# Designing a minibinder against an ArsR-type domain from Notoacmeibacter

The target is an HTH arsR-type domain-containing protein from Notoacmeibacter, a member of a helix-turn-helix family known for binding DNA. The site spans two of its helices and the adjoining pair of strands with their connecting loop.

Target sequence: MTLATDQFRDIPDRPNLTFCHLNEKITQSADFLAALSNAKRLEILCILHAGEMNVGRLAERVQLSQSALSQHLSKLRAREIVSTRRDGQTIYYSLQSNLAKELLELLDQRCTKL

Starting binder, 91 residues: SKMIEEFLKSPENRKAYEELMEFLNEKIEKIKEIKDPKKKEKAIDELEMMAEDMVAMLLYRNGGLKEGEFIELRLKLNNFVMRYIRKYANQ

Predicted structure:
Amino acid sequence: MTLATDQFRDIPDRPNLTFCHLNEKITQSADFLAALSNAKRLEILCILHAGEMNVGRLAERVQLSQSALSQHLSKLRAREIVSTRRDGQTIYYSLQSNLAKELLELLDQRCTKL
Amino acid sequence: SKMIEEFLKSPENRKAYEELMEFLNEKIEKIKEIKDPKKKEKAIDELEMMAEDMVAMLLYRNGGLKEGEFIELRLKLNNFVMRYIRKYANQ
């Protein structure tokens, strides 16, 4: 496929080339954003931004079935966006990724422009 | 197990347990199709983690996190589910 090559050949004289760090990590960055591009996963992360929560209470708060929440958490866990703490009785989830925290805060700051 | 059977007398608990087992069976059938042993083991590990979450959610619905009341039940359910996954995913 030639799209990636054409992308670099046709880059205009604009400051978008100043994103050299992002261009080096374009695939990883897109994958990270894809993990956030779901309404329920954003809701989960907003809840965890306020503090850790046991997985049972989290399911109740987001009104998801056991299997639905477990699959969303798997996607977030795989990218280290969330982490777990076990206490013998239950499992607590918490927001781990500073990048995800910053993106949530930016979205909240700009919510009136959506 | 007798403890699990007593737990399942509640219709709400039985429904949640059946959801767990249906989910496991669906994922197990997909895992059995994986030919690369390293990918298969990773998929089994991930299913075990999801199952652990689901067992914790199941027990939360039964009065929450009261210490001691569900510790043995959680251990037995986790052990059963982990053995179930390993037994059938490797067939």
């Amino acid at each position: 496929m030639t799209l990636a090559t054409d992308q670099f050949r046709d880059i205009p004289d604009r400051p978008n080339l100043t994103f050299c760090h992002l261009n080096e990590k374009i695939t990883q960055s897109a994958d990270f954003l894809a993990a956030l591009s779901n309404a329920k996963r954003l809701e989960i992360l907003c809840i965890l931004h306020a503090g850790e929560m046991n997985v049972g209470r989290l399911a109740e708060r987001v009104q998801l079935s056991q299997s639905a929440l477990s699959q969303h958490l798997s996607k977030l866990r795989a990218r280290e966006i969330v982490s777990t703490r076990r206490d013998g009785q239950t499992i607590y989830y918490s927001l781990q990724s500073n990048l995800a925290k910053e993106l949530l805060e930016l979205l909240d700051q700009r919510c009136t422009k959506l | 197990s007798k403890m699990i059977e007593e737990f399942l007398k509640s219709p709400e608990n039985r429904k949640a347990y059946e959801e767990l087992m249906e989910f496991l069976n669906e994922k197990i059938e997909k895992i059995k199709e994986i030919k690369d042993p390293k990918k298969k083991e990773k998929a089994i590990d991930e299913l075990e983690m999801m199952a652990e979450d689901m067992v914790a959610m199941l027990l939360y619905r039964n009065g929450g996190l009261k210490e001691g009341e569900f510790i043995e039940l959680r251990l037995k359910l986790n052990n059963f589910v982990m053995r179930y996954i390993r037994k059938y995913a490797n067939q």

All structures and binding outcomes here were computed, and none was checked by experiment.

Initially, the binder's helix 3 supplied most of the interface, lying across target Val55, Ser70 and Arg77. Helix 2 met target Gln66, Ser67 and Gln71, while helix 4 reached the loop around target Gln89. Each variant was compared with the baseline, meaning the best design up to that point.

## A56G

Predicted binding was sharply reduced. Binder Ala56, in helix 3, had only grazed target Val55, Thr90 and Ile91, and glycine kept just the faint contact with Val55. Binder Glu52 also stopped packing against target Arg86. These changes seem small for such a drop, so glycine may also have destabilized the main binding helix.

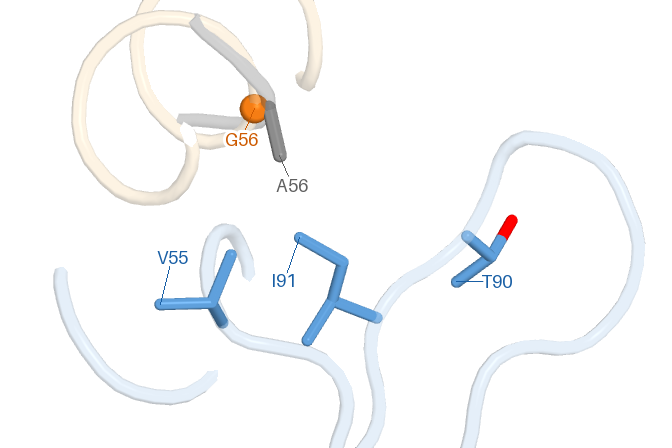
A56G beside target Val55, Thr90 and Ile91, with the old side chain in gray, the new one in orange and target residues in blue. In every panel, a dashed line is a polar contact in that particular model; the description keeps to bonds found in a majority of the models.

## E19D + F23H + Y60I

Predicted affinity fell steeply, and the binder could not be placed reliably. In the baseline, binder Glu19 hydrogen-bonded to target Ser65 and Ser67, and Phe23 rested on target Ser67 and Gln71. Binder Tyr60 lay against target Asn54, Gly56 and Arg57 and hydrogen-bonded to target Glu60. A shorter acid, a more polar ring and a branched aliphatic side chain could each have disturbed these contacts, but their effects could not be separated.

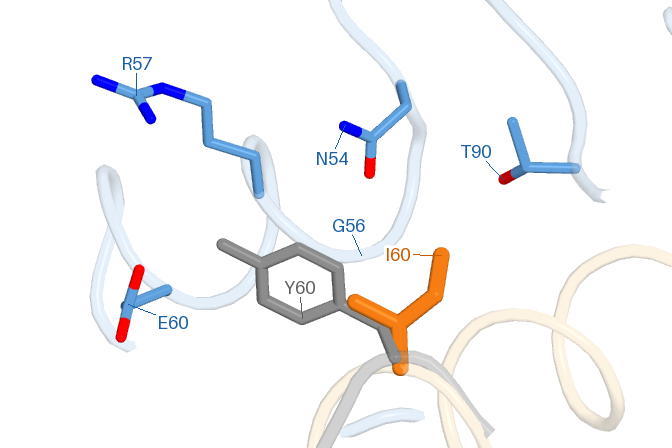
Y60I near target Asn54, Gly56, Arg57 and Glu60, with the variant superimposed on the baseline pose.

## E46N

This mutation left predicted binding essentially unchanged. Binder Glu46, in helix 3, had formed a hydrogen bond with target Ser74 and a salt bridge with target Arg77. Neutral asparagine preserved only the hydrogen bond, suggesting that this salt bridge was dispensable, perhaps because binder Asp53 also paired with Arg77. The baseline kept Glu46.

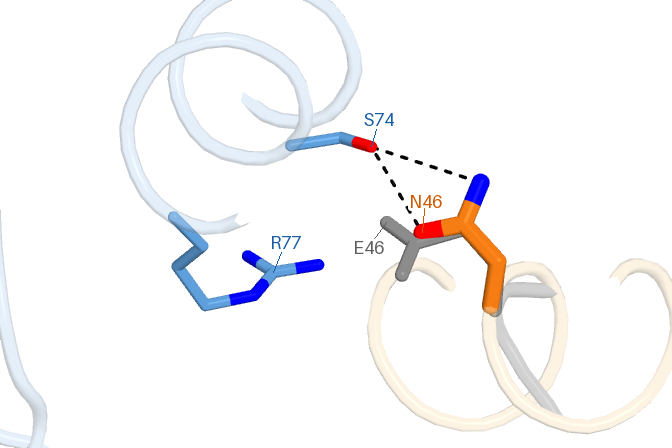
E46N with target Ser74 and Arg77.

## E52K + D53E + L65F

Together, these reduced predicted binding. Binder Glu52 had formed a salt bridge with target Arg86, whereas lysine put a positive charge beside that arginine, a plausible source of repulsion. Binder Glu53 retained aspartate's bonds to target Arg77 and Tyr93, but traded packing on Val55 for a hydrogen bond to Ser70. Binder loop position 65 made no consistent contact with either side chain, and binder Tyr60 lost its hydrogen bond. The charge reversal is the likeliest cause, though it was not tested alone.

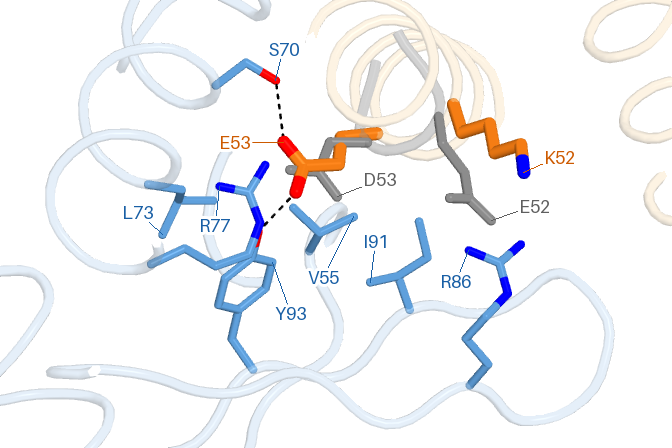
D53E and E52K among target Val55, Ser70, Arg77, Arg86 and Tyr93.

## M57F

The predicted affinity fell heavily, with no dependable binding pose. Binder Met57 had reached from helix 3 into a patch formed by target Val55, Gly56, Ala59, Gln66, Leu69 and Ser70. A flexible methionine can adapt to such a space, whereas a rigid phenyl ring was probably too bulky.

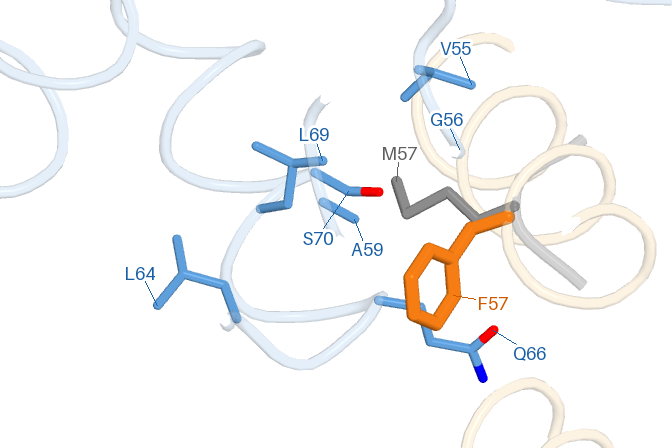
M57F with target Val55, Ala59, Gln66, Leu69 and Ser70.

## Y60F

Predicted binding held steady. At binder position 60, phenylalanine covered target Asn54, Gly56 and Arg57 as tyrosine had, and packed against target Glu60 in place of the hydrogen bond. The ring therefore appeared to matter more than its hydroxyl. Tyrosine stayed in the baseline.

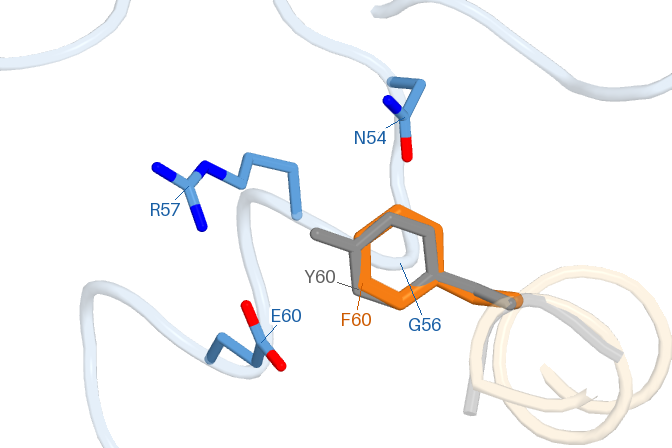
Y60F against target Asn54, Gly56, Arg57 and Glu60.

## M50K

A large reduction in predicted binding followed, and the model found no convincing arrangement for the complex. Binder Met50 had lain along target Ser70, Gln71 and Ser74, with a backbone hydrogen bond to Ser70. Lysine is similarly long, but it probably brought a charge into a closely packed spot, not far from positive target Arg77.

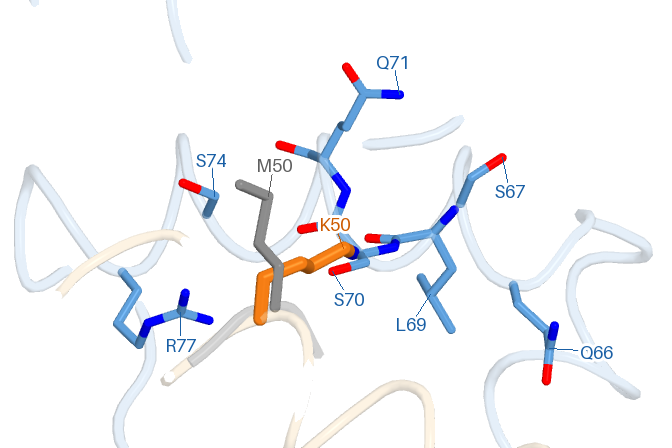
M50K near target Ser70, Gln71, Ser74 and Arg77, with the variant overlaid on the baseline pose.

## R74G

Predicted binding improved, and this variant became the baseline. Binder Arg74, in helix 4, had hydrogen-bonded to the backbone of target Gly88 and packed on Gln89 and Thr90. Glycine only brushed Gln89, and binder Glu52 lost its packing on target Arg86 and Ile91.

In exchange, binder Asn78 gained a hydrogen bond to target Gln89, Glu19 gained one to the backbone of target Ser67, and Glu46 packed on target Ser74. Removing the long arginine may have let the binder settle better, even though that side chain had made contacts of its own.

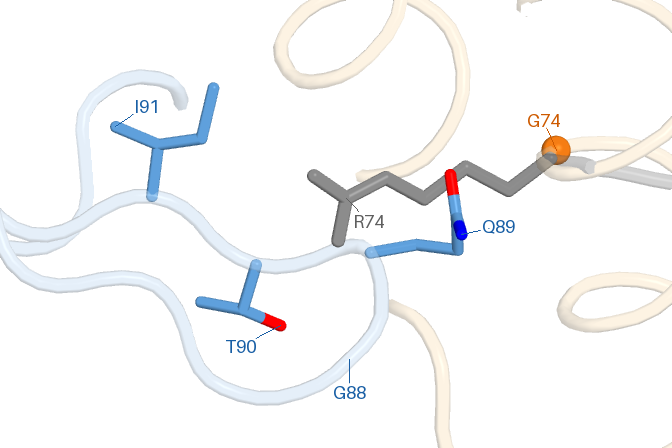
R74G beside target Gly88, Gln89 and Thr90.

## A56V

Predicted affinity fell. Binder Ala56 by now packed on target Ile91, and valine extended that contact to Val55 and Thr90. However, the hydrogen bonds from binder Tyr60 to target Glu60 and from binder Asn78 to target Gln89 disappeared, as did Glu46's packing on target Ser74. Valine may have wedged the surfaces apart. Since glycine also fared poorly, alanine seemed to offer the best balance of size and helix preference.

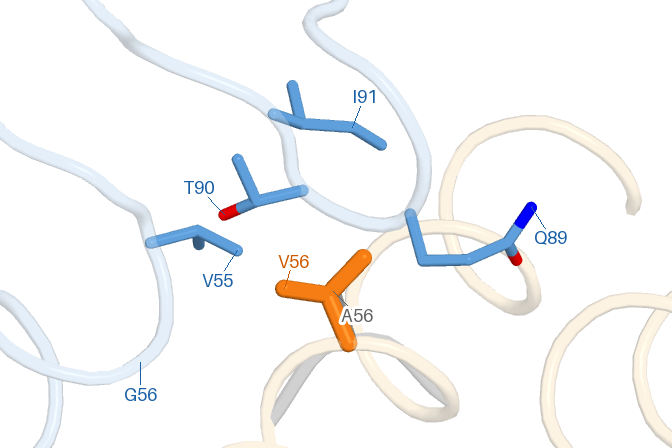
A56V with target Val55, Thr90 and Ile91.

## M50I + M54L + R61Y

This combination greatly reduced predicted binding. Binder Met50 and Met54 had covered the target helix from Gln66 to Ser74, with Arg61 just reaching Gln66. The variant docked elsewhere, near the target's N-terminus: binder Ile50 met target Ile11, Leu54 met Phe8, Leu17 and Phe19, and Tyr61 met Phe19 and Leu22. The branched replacements may have fitted the original site poorly, but no single mutation could be blamed.

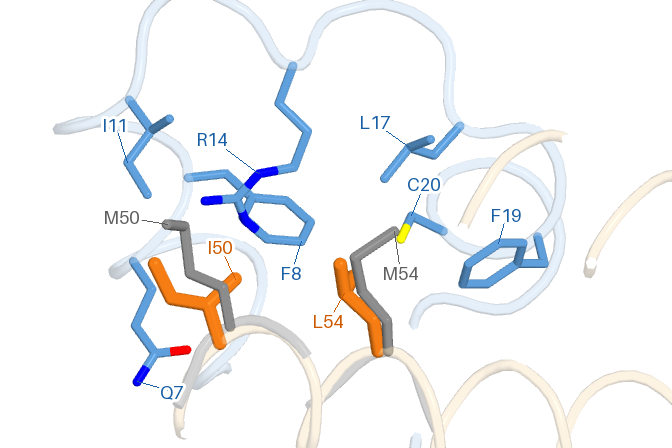
M54L and M50I with target Phe8, Ile11, Leu17 and Phe19, with the baseline binder superimposed on the variant's pose.

## I71E

Predicted affinity rose, so the mutation was carried forward. Binder Ile71, in helix 4, had made only glancing contact with target Gln89, and glutamate lightly touched both Gly88 and Gln89. That hardly explains the gain. A polar side chain may simply have suited this polar loop better than a hydrophobic one.

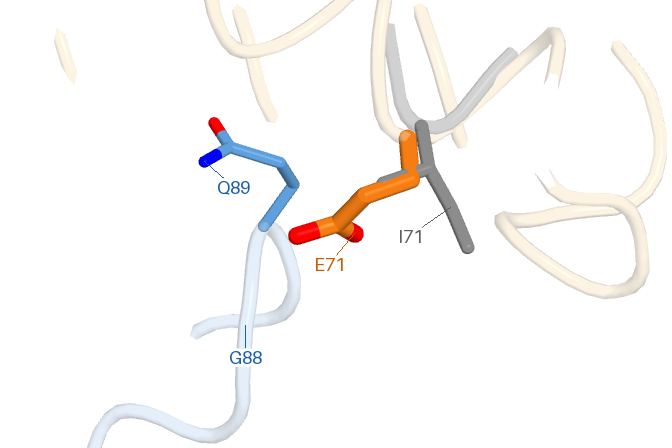
I71E next to target Gly88 and Gln89.

## M57V

There was no clear change in predicted binding. Binder Val57 still packed on target Val55, Gly56, Ala59 and Gln66, but fell short of Leu69 and Ser70. Binder Arg61 gained a hydrogen bond to the backbone of target Leu64, and Glu71 packed on target Gly88 and bonded to the Gln89 backbone. Binder Glu19 lost its bond to the target Ser67 backbone. These changes apparently balanced out, so the patch tolerated a smaller side chain far better than phenylalanine. The baseline kept Met57 after this comparison.

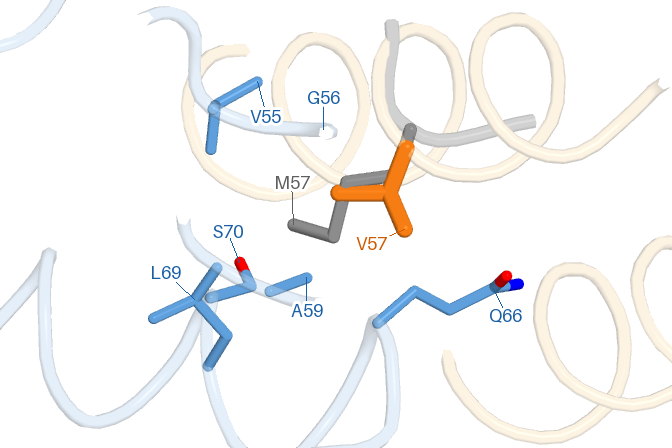
M57V with target Val55, Ala59, Gln66, Leu69 and Ser70.

## M57V + L58M + L75R

Predicted binding was improved, and all three mutations entered the baseline. Binder Val57 packed on target Val55, Ala59 and Gln66. Like the leucines they replaced, binder Met58 only skimmed target Gln66, and Arg75 only skimmed Gln89. Binder Glu19 gained packing on target Ser67, while Ala56 lost its packing on target Ile91.

The contacts from binder Arg61 to target Leu64 and binder Glu71 to target Gly88 appeared again, as they had with M57V alone. Because that mutation was neutral by itself, the gain presumably needed L58M, L75R or both, though the contacts do not show why.

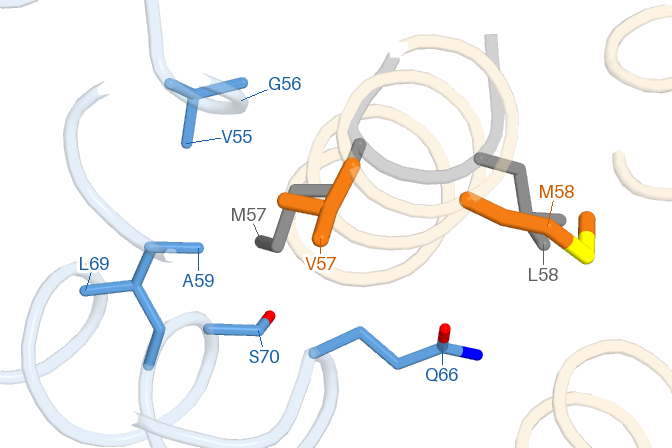
M57V and L58M near target Val55, Ala59 and Gln66.

## M50N + D53V + R61V

Predicted affinity dropped a long way. Binder Asn50 kept the backbone bond to target Ser70 and added a hydrogen bond to Arg77, but lost methionine's packing. Binder Val53 packed on target Ser70 and Tyr93, yet could not replace aspartate's salt bridge to Arg77 or hydrogen bond to Tyr93. Binder Val61 gave up the bond to target Leu64.

Binder Glu46 lost its salt bridge too, leaving target Arg77 without an acidic partner. That may have been costly, but these mutations shared the result.

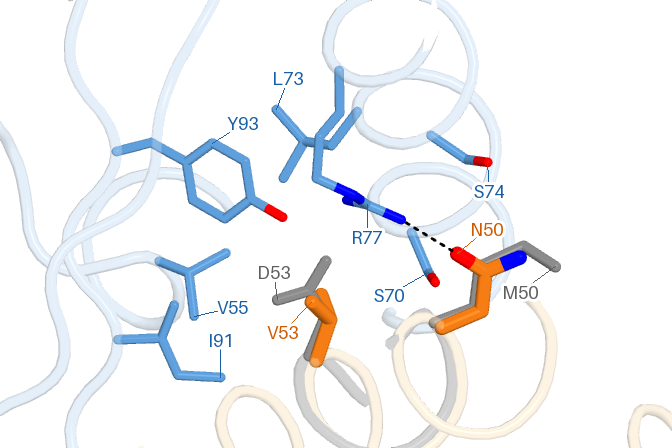
D53V and M50N among target Ser70, Ser74, Arg77 and Tyr93.

## L20F + M49R + E71S

With these mutations, predicted binding was reduced. Binder Phe20, like leucine, scarcely reached target Gln66, while neighboring Glu19 lost its packing there and its hydrogen bonds to target Ser67. Binder Arg49 retained methionine's packing on target Arg77 and bonded to Thr84, but placed like charges together. Binder Ser71 lost glutamate's packing on the target loop and its bond to the Gln89 backbone. Any of these could have contributed.

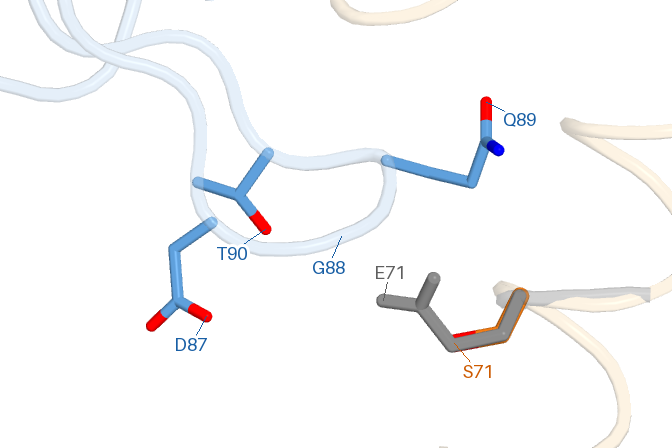
E71S beside target Asp87, Gly88, Gln89 and Thr90.

## M50L

Predicted affinity fell sharply despite the conservative substitution. Binder Leu50 kept the backbone hydrogen bond and the packing on target Ser70 and Gln71, but no longer reached Ser74. Binder Glu46 lost its salt bridge to target Arg77, and Asp53 packed on target Ser70 as Met54 left it. Hydrophobicity alone appeared insufficient: methionine's long, unbranched, uncharged side chain seemed to fit in a way that no tested replacement did.

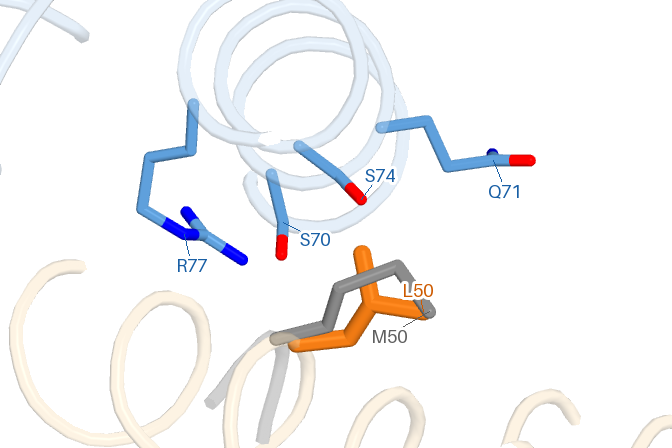
M50L with target Ser70, Gln71, Ser74 and Arg77.

## The resulting design

The best design carried M57V + L58M + I71E + R74G + L75R. Its predicted binding was greatly improved over the start, and its interface was modelled with confidence.

Final sequence: SKMIEEFLKSPENRKAYEELMEFLNEKIEKIKEIKDPKKKEKAIDELEMMAEDMVAVMLYRNGGLKEGEFEELGRKLNNFVMRYIRKYANQ

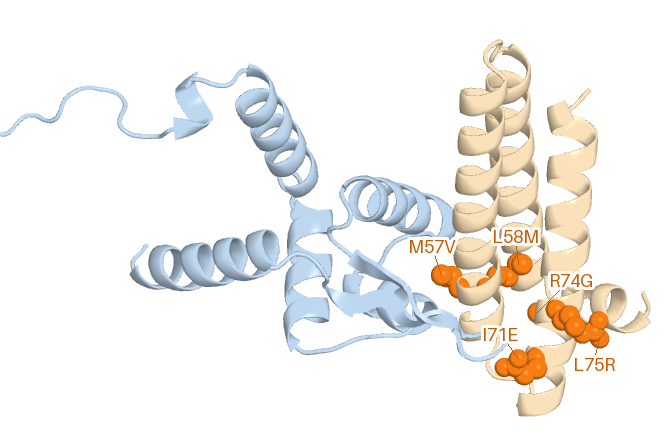
The final complex, with the target in pale blue, the binder in pale orange and side chains that differ from the start as orange spheres.

## What this target wants from a binder

The predictions favor a helix 3 with closely fitted side chains: methionine at binder position 50 against target Ser70, Gln71 and Ser74, alanine at 56, and valine or methionine at 57 against target Val55 and Ala59. Either tyrosine or phenylalanine served at binder position 60. Binder Met54, Glu19 and Phe23 also sat on the target helix around Ser67, although none was tested alone.

The better-scoring designs kept binder Glu52 and Asp53 opposite target Arg86 and Arg77, while the charge at binder position 46 appeared optional. Beside the target's Gln89 loop, the predictions favor glutamate over isoleucine at binder position 71 and glycine over arginine at 74.

They argue against replacing binder Met50, putting a bulky ring at 57, or using glycine or valine at 56. More tentatively, since that evidence came mostly from combined mutations, they also disfavor positive charges facing target Arg77 and Arg86.